Designing a minibinder against a fungal acyl-CoA N-acyltransferase

The target is an acyl-CoA N-acyltransferase from the fungal family Hericiaceae, possibly a single domain of the protein.

Target sequence: MFETAHLILRAYRKSDEDALHDSWNTYAVQVLATTGYVVPKPDSFKASAEWWLSQALIFVVVEDKESGKFVGRASLRGATPRNRDAEVAISLSPEWWGKGYGTEIMTWLVDYGFRGLGLHRLSLSATSNNERALALYKKVGFVEEIVRKKAAWIEGRWVDVVEMGIVEDDFVTRHAQTAALEPKEV

Starting binder, 94 residues: MEYEFKGLSFDLEEKKFIMEVVDENGNKKKVKGTEEQFNDVALEYLKEEAKKNPKVVVTEEVKQKSNFFELLDAILSFGLSLDGLAKLLVERAQ

The predicted pose of the binder on its target:
Amino acid sequence: MFETAHLILRAYRKSDEDALHDSWNTYAVQVLATTGYVVPKPDSFKASAEWWLSQALIFVVVEDKESGKFVGRASLRGATPRNRDAEVAISLSPEWWGKGYGTEIMTWLVDYGFRGLGLHRLSLSATSNNERALALYKKVGFVEEIVRKKAAWIEGRWVDVVEMGIVEDDFVTRHAQTAALEPKEV
Amino acid sequence: MEYEFKGLSFDLEEKKFIMEVVDENGNKKKVKGTEEQFNDVALEYLKEEAKKNPKVVVTEEVKQKSNFFELLDAILSFGLSLDGLAKLLVERAQ
């Protein structure tokens, strides 16, 4: 069983389709997570769950360990096999924000990608209005690589698209230094 | 012939989309295809609608980075019908 301090990470089940759709169909989630249109998604978008699963090296549904309730999802999508890279995707329902769960999931997923899947590099992007996600990714060890200035239209304004990455060498060095210090849990 | 969109699903084993439609006579049909095939038809639909309606704009970003759900998102945001997309999908499958 895959788990963190507070979370269970498990395989997708067909019964998760509605929860995944409802979570994504939240205004707050779309404004922070999409570079596309912020619009109500009809039931035809429920098929996206299995489509994303088909694209993934790993796709996990995240549950709160204490309550068993749906929290969100996380995945790695491989791009080029010979490069051993993947794109990170993570999304939590708004009721679970502000509890440190994003950090738990991202820390687990990055470690799993490098140690479990033998990947060399992980990447992701976020729009500049998503300050919490950008801070979280930096905390986990992602570094800004490209800023596409004013590349997305969100809530009546142009925001930047920030592309970030982390490579295995930096992860190994960072963990060796951190393990030696044994910092307090946040 | 006119078609009514009824549903969309994704077959994990074949990695293909399935669209369910009902024709004007009430007959149920399924259109199955790869994401590339569905993307091509969705993009064609957007381009055809852009010729008729100046509100429909097909940007280079839509053309270059779209997956099928991004194309559906664009179709819906322009107020276009999934019935129209279904009709094209049926026609291109034949």
């Amino acid at each position: 069983m895959f788990e963190t301090a507070h979370l269970i990470l498990r395989a997708y089940r067909k019964s998760d389709e509605d929860a995944l759709h409802d979570s994504w169909n939240t205004y707050a989630v779309q404004v922070l997570a999409t570079t596309g249109y912020v619009v109500p998604k009809p039931d035809s978008f429920k098929a996206s769950a299995e489509w994303w699963l088909s694209q993934a090296l790993i796709f996990v549904v995240v549950e709160d360990k204490e309550s068993g309730k749906f929290v969100g999802r996380a995945s790695l999508r491989g791009a080029t096999p010979r490069n051993r890279d993947a794109e990170v995707a993570i999304s939590l329902s708004p009721e679970w924000w502000g509890k440190g769960y994003g950090t738990e999931i991202m820390t687990w997923l990055v470690d799993y990608g490098f140690r479990g899947l033998g990947l060399h590099r992980l990447s992701l992007s976020a729009t500049s209005n998503n300050e919490r996600a950008l801070a979280l990714y930096k905390k986990v060890g992602f570094v800004e690589e490209i800023v596409r200035k004013k590349a997305a239209w969100i809530e009546g304004r142009w925001v930047d698209v920030v592309e970030m990455g982390i490579v295995e060498d930096d992860f190994v060095t960072r963990h060796a230094q951190t393990a030696a210090l044994e910092p307090k849990e946040v | 012939m006119e078609y009514e969109f009824k549903g969309l699903s994704f077959d994990l084993e074949e990695k293909k989309f399935i669209m369910e439609v009902v024709d004007e006579n009430g007959n149920k049909k399924k259109v199955k295809g790869t994401e590339e095939q569905f993307n091509d038809v969705a993009l064609e639909y957007l381009k055809e609608e852009a010729k008729k309606n100046p509100k429909v704009v097909v940007t280079e970003e839509v053309k270059q980075k779209s997956n099928f759900f991004e194309l559906l998102d664009a179709i819906l945001s322009f107020g276009l019908s999934l019935d129209g997309l279904a009709k094209l999908l049926v026609e291109r499958a034949q």

The site on the target comprises helical residues S44, F45, A47, S48, E50, W51, W52, L53 and S54, and loop residues Y37, V39, K41 and P42. All structures and outcomes here are model predictions, untested by experiment. Each round swaps binder residues in the parent sequence, the best design so far, and is judged against it.

Round 1. Problem: The binder's F10, in strand 1, lies against target E50, W51 and S54, and its L72, in helix 3, against target F45. Are F to Y at position 10 and L to I at position 72 tolerated without loss of affinity? Solution: No, predicted affinity falls. Y10 adds a hydrogen bond to target S54 and I72 still meets F45, but binder L76 loses touch with F45. Packing may be disturbed, though neither swap can be blamed alone.

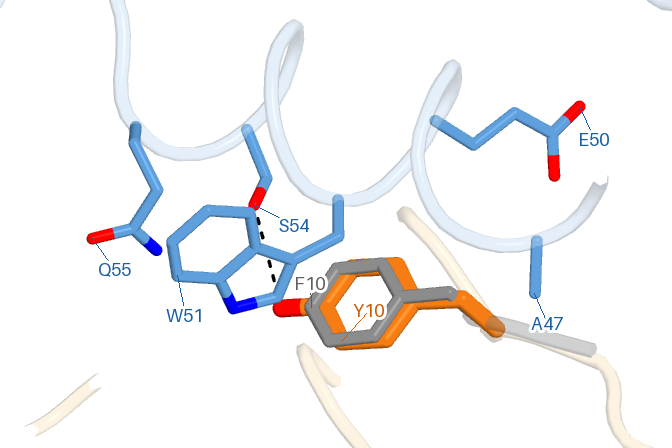
F to Y at position 10, with the old side chain gray, the new one orange and target residues, including E50, W51 and S54, blue. Throughout, dashed lines are the polar contacts of just the one model drawn; the description keeps to bonds found in a majority of the models.

Round 2. Problem: The binder's D73, in helix 3, touches target Y37 and F45 and forms a salt bridge with K41. How does D to S at position 73 change affinity for the target? Solution: It probably lowers it sharply, and the variant cannot be placed reliably on the target. Serine is shorter and uncharged, so losing the salt bridge is a likely cost.

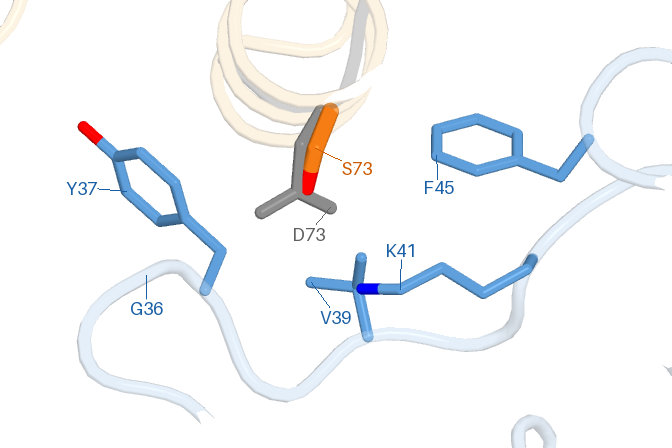
D to S at position 73, laid onto the parent's pose near target Y37, K41 and F45.

Round 3. Problem: The binder's L76, also in helix 3, rests on target P42 and F45. Is binding lost with L to Y at position 76? Solution: No, predicted binding improves, and this variant becomes the parent sequence. Y76 keeps those contacts and hydrogen-bonds to target S44. Tyrosine seems to suit a spot where a ring can cover proline and phenylalanine while a hydroxyl reaches a polar neighbor.

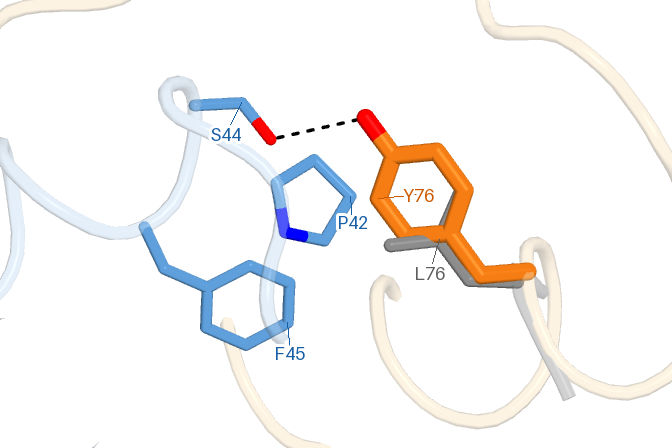
L to Y at position 76, with target P42, S44 and F45.

Round 4. Problem: The binder's F69, in helix 3, nestles among target F45, A47, S48 and W51. Is F to E at position 69 tolerated without loss of affinity? Solution: No, predicted affinity drops steeply, and no dependable bound arrangement emerges. Glutamate removes the ring and probably brings a charge into a largely nonpolar patch, where shedding its water would be costly.

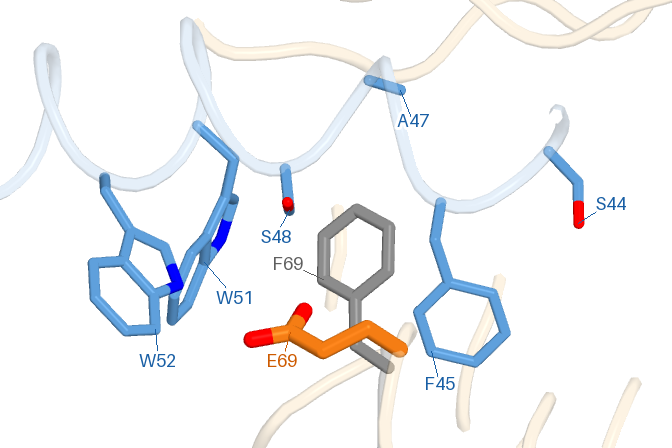
F to E at position 69, laid onto the parent's pose near target F45, A47, S48 and W51.

Round 5. Problem: The binder's F17, in strand 2, leans on target W51, which binder F69 touches along with F45, A47 and S48. How do F to T at position 17 and F to Y at position 69 change affinity? Solution: They probably lower it greatly, and the binder's placement becomes uncertain. Threonine may cover too little of W51, or the tyrosine hydroxyl may fit poorly. The pair cannot tell us which.

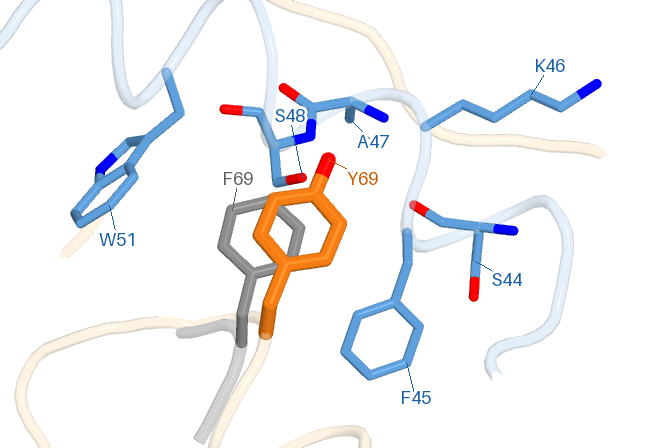
F to Y at position 69, laid onto the parent's pose near target F45, A47, S48 and W51.

Round 6. Problem: The binder's L8, in strand 1, contacts target S44 and A47. Is binding lost with L to M at position 8? Solution: Yes, predicted binding declines. M8 reaches the same residues, so the contacts offer no explanation. Methionine's greater flexibility may make it costlier to hold in place.

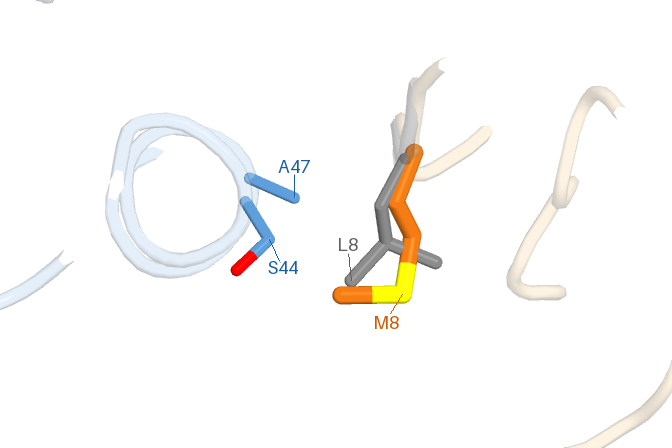
L to M at position 8, with target S44 and A47.

Round 7. Problem: The binder's F10 covers target E50, W51 and S54, while its D73 touches Y37 and F45 and pairs with K41. Are F to Y at position 10 and D to S at position 73 tolerated together? Solution: No, predicted affinity is lower. Y10 keeps the old contacts, while S73 retains only a hydrogen bond to target K41, probably a poor substitute for the salt bridge and packing. The setback is milder than in round 2, but the parent now has Y76, so Y10 cannot be credited with softening it.

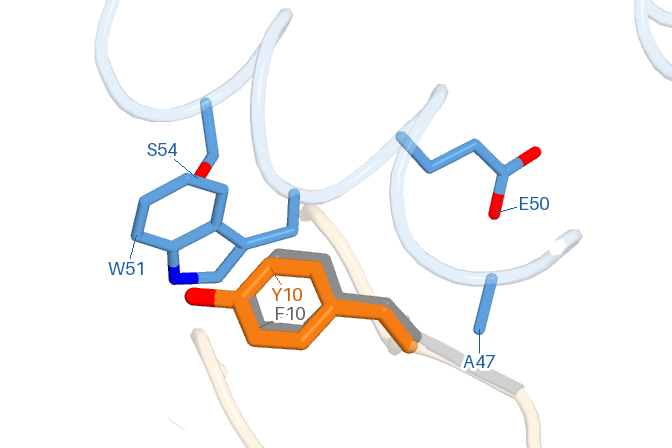
F to Y at position 10, with target A47, E50, W51 and S54.

Round 8. Problem: The binder's F17 sets its ring against target W51. How does F to M at position 17 change affinity? Solution: It probably lowers it. M17 only grazes W51, suggesting that a slender nonpolar chain cannot replace a broad ring beside this tryptophan.

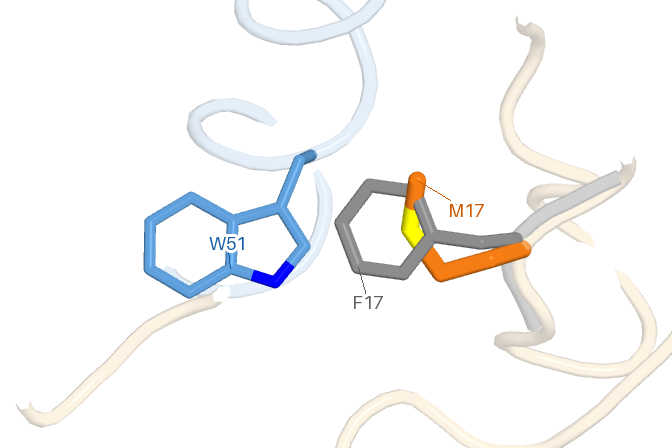
F to M at position 17, with target W51.

Round 9. Problem: The binder's F5, in strand 1, touches target S44, and its F69 meets F45, A47, S48 and W51. Is binding lost with F to M at position 5 and F to V at position 69? Solution: Yes, predicted binding declines severely, with no trustworthy model of the complex. Valine may be too small for the space F69 fills. That would fit round 4, although M5 could contribute.

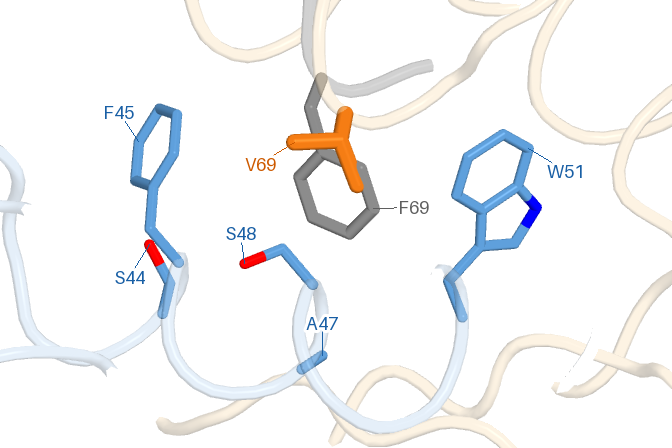
F to V at position 69, with target F45, A47, S48 and W51.

Round 10. Problem: The binder's F5 sits on target S44, and its A74, in helix 3, just brushes target Y37. Are F to Y at position 5 and A to V at position 74 tolerated without loss of affinity? Solution: Yes, predicted affinity even improves, and both swaps enter the parent sequence. Y5 and V74 make only glancing contact with S44 and Y37, respectively. The contacts do not explain the gain, and neither swap can claim it alone.

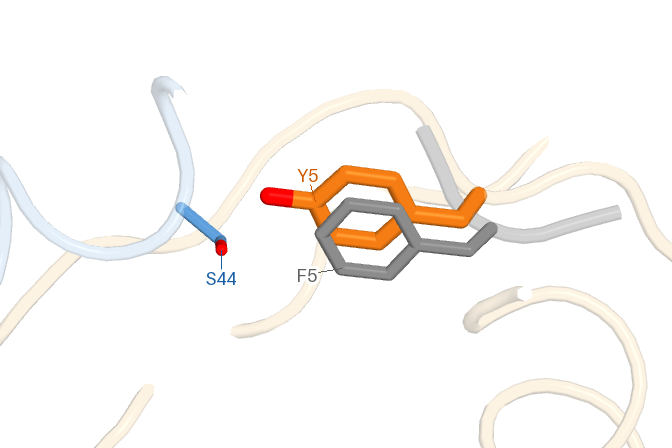
F to Y at position 5, with target S44.

Round 11. Problem: The binder's Y76 covers target P42 and F45 and hydrogen-bonds to S44. How does Y to E at position 76 change affinity? Solution: It probably lowers it a great deal. E76 keeps only the contact with P42. A charged side chain appears to be a poor partner for target F45, and the bond to S44 is gone too.

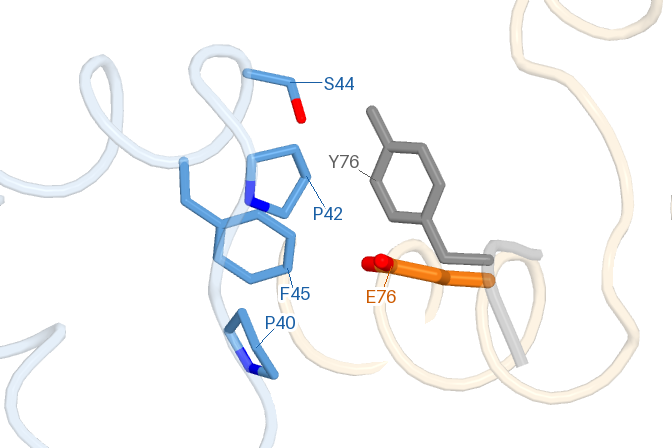
Y to E at position 76, with target P42, S44 and F45.

Round 12. Problem: The binder's E35, in helix 1, lies against target W51 and hydrogen-bonds to it, while its L82, in helix 4, skims target S44. Is binding lost with E to I at position 35 and L to S at position 82? Solution: Yes, predicted binding weakens. I35 touches W51 without the hydrogen bond, and S82 has no lasting target contact, although binder Y5 settles onto S44. Either swap could be responsible.

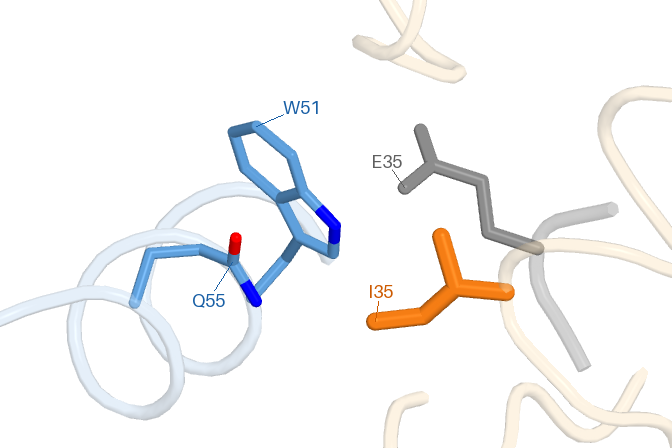
E to I at position 35, with target W51 and Q55.

Round 13. Problem: The binder's F10 spans target E50, W51 and S54, and its E35 touches and hydrogen-bonds to W51. Are F to E at position 10 and E to S at position 35 tolerated? Solution: No, predicted affinity falls heavily, and the binding geometry is left unresolved. Both swaps could strip cover from W51, and binder E10 may repel target E50. Their effects cannot be separated.

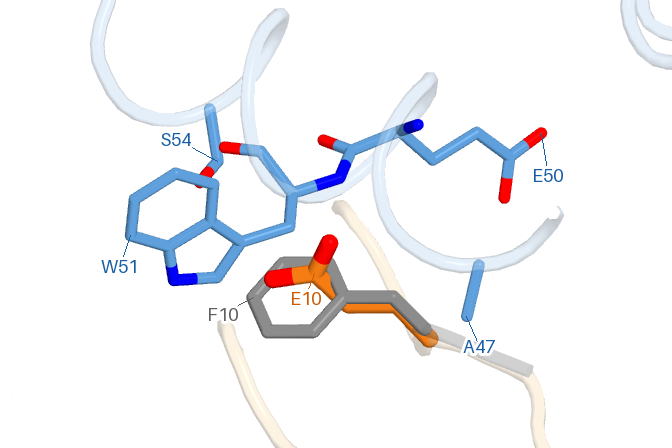
F to E at position 10, laid onto the parent's pose near target E50, W51 and S54.

Round 14. Problem: The binder's F17 presses against target W51. How does F to H at position 17 change affinity? Solution: It probably lowers it. H17 still contacts W51, but its ring is smaller and more polar. Together with round 8, this suggests that the position needs a side chain that is both broad and nonpolar.

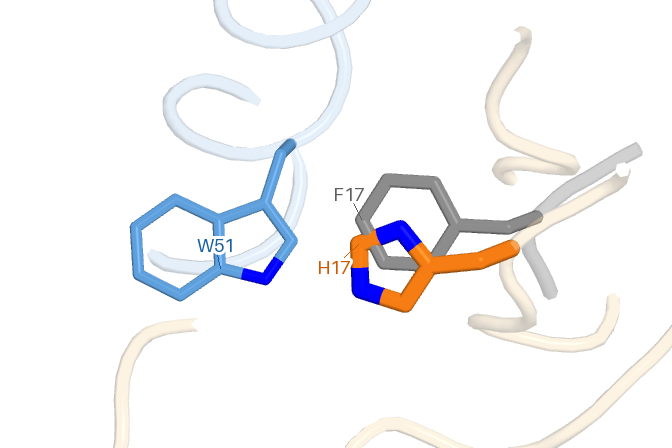
F to H at position 17, with target W51.

Round 15. Problem: The binder's Y76 lies over target P42 and F45, with its hydrogen bond to S44. Is binding lost with Y to K at position 76? Solution: Yes, predicted binding declines sharply. K76 hardly reaches P42, and binder L72 and D73 also lose contact with target F45. Since both charges fare badly, nonpolar bulk here probably helps seat helix 3.

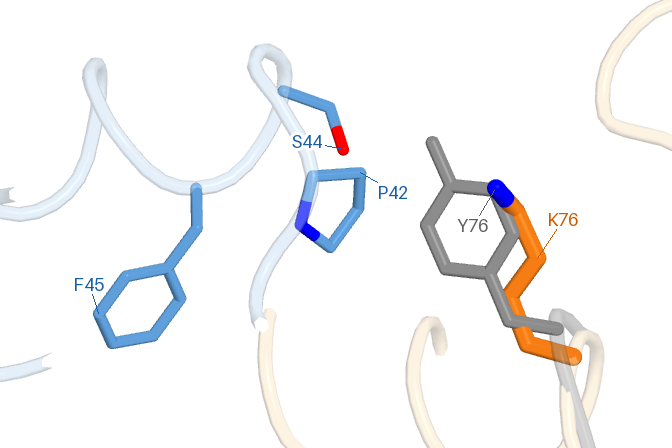
Y to K at position 76, with target P42, S44 and F45.

Round 16. Problem: The binder's N39, in helix 1, has no consistent contact with the target. Is N to R at position 39 tolerated without loss of affinity? Solution: Yes, predicted affinity even rises, and R39 joins the parent sequence. It makes no stable target contact either, but binder F17 gains contact with target A47, while binder E35 loses its hydrogen bond to W51. The benefit may be indirect, perhaps through arginine's greater preference for helices.

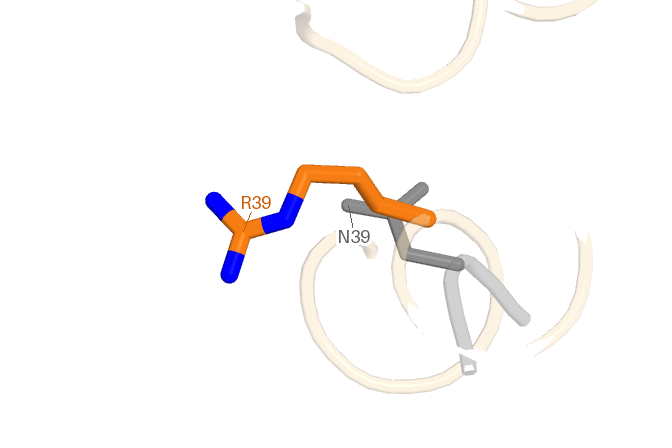
N to R at position 39, with no target residue near enough to draw.

Round 17. Problem: The binder's E35 now touches target W51 without a hydrogen bond. How does E to F at position 35 change affinity? Solution: It probably lowers it. F35 also touches W51, so the contacts leave the decline unexplained. As with isoleucine in round 12, a nonpolar side chain may simply be less at home here than glutamate.

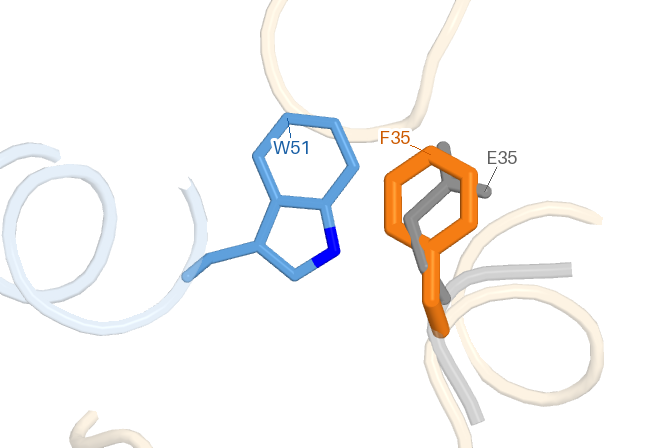
E to F at position 35, with target W51.

The best design comes from round 16 and carries F to Y at position 5, N to R at position 39, A to V at position 74 and L to Y at position 76. It is predicted to bind far better than the start, with a confidently modelled interface.

Final binder: MEYEYKGLSFDLEEKKFIMEVVDENGNKKKVKGTEEQFRDVALEYLKEEAKKNPKVVVTEEVKQKSNFFELLDVIYSFGLSLDGLAKLLVERAQ

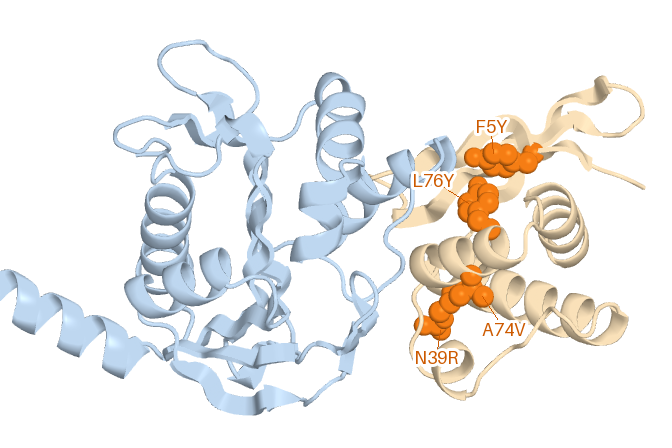
The final complex, with the target pale blue, the binder pale orange and side chains that differ from the start as orange spheres.

What does this target want from a binder? The predictions favor nonpolar cover for its F45 and W51, with well-placed polar partners nearby. That means phenylalanine at binder position 69, touching both rings, and at position 17, against target W51 and A47. They also favor phenylalanine at position 10, though it is only ever swapped alongside another residue. Tyrosine at 76 covers target P42 and F45 and bonds to S44, while aspartate at 73 pairs with target K41. Leucine is preferred to methionine at 8, and glutamate to phenylalanine at 35.

The binder's L12, N67, L72 and S77 complete the interface but are never varied alone. Its Y5, R39 and V74 are worth keeping, though their contacts do not show why. The predictions argue against glutamate at 69, either charge at 76, serine at 73, and slimmer or more polar side chains at 17. They also caution against judging by hydrogen bonds alone, since the variant in round 1 gains one and fares worse, while the variant in round 16 loses one and fares better.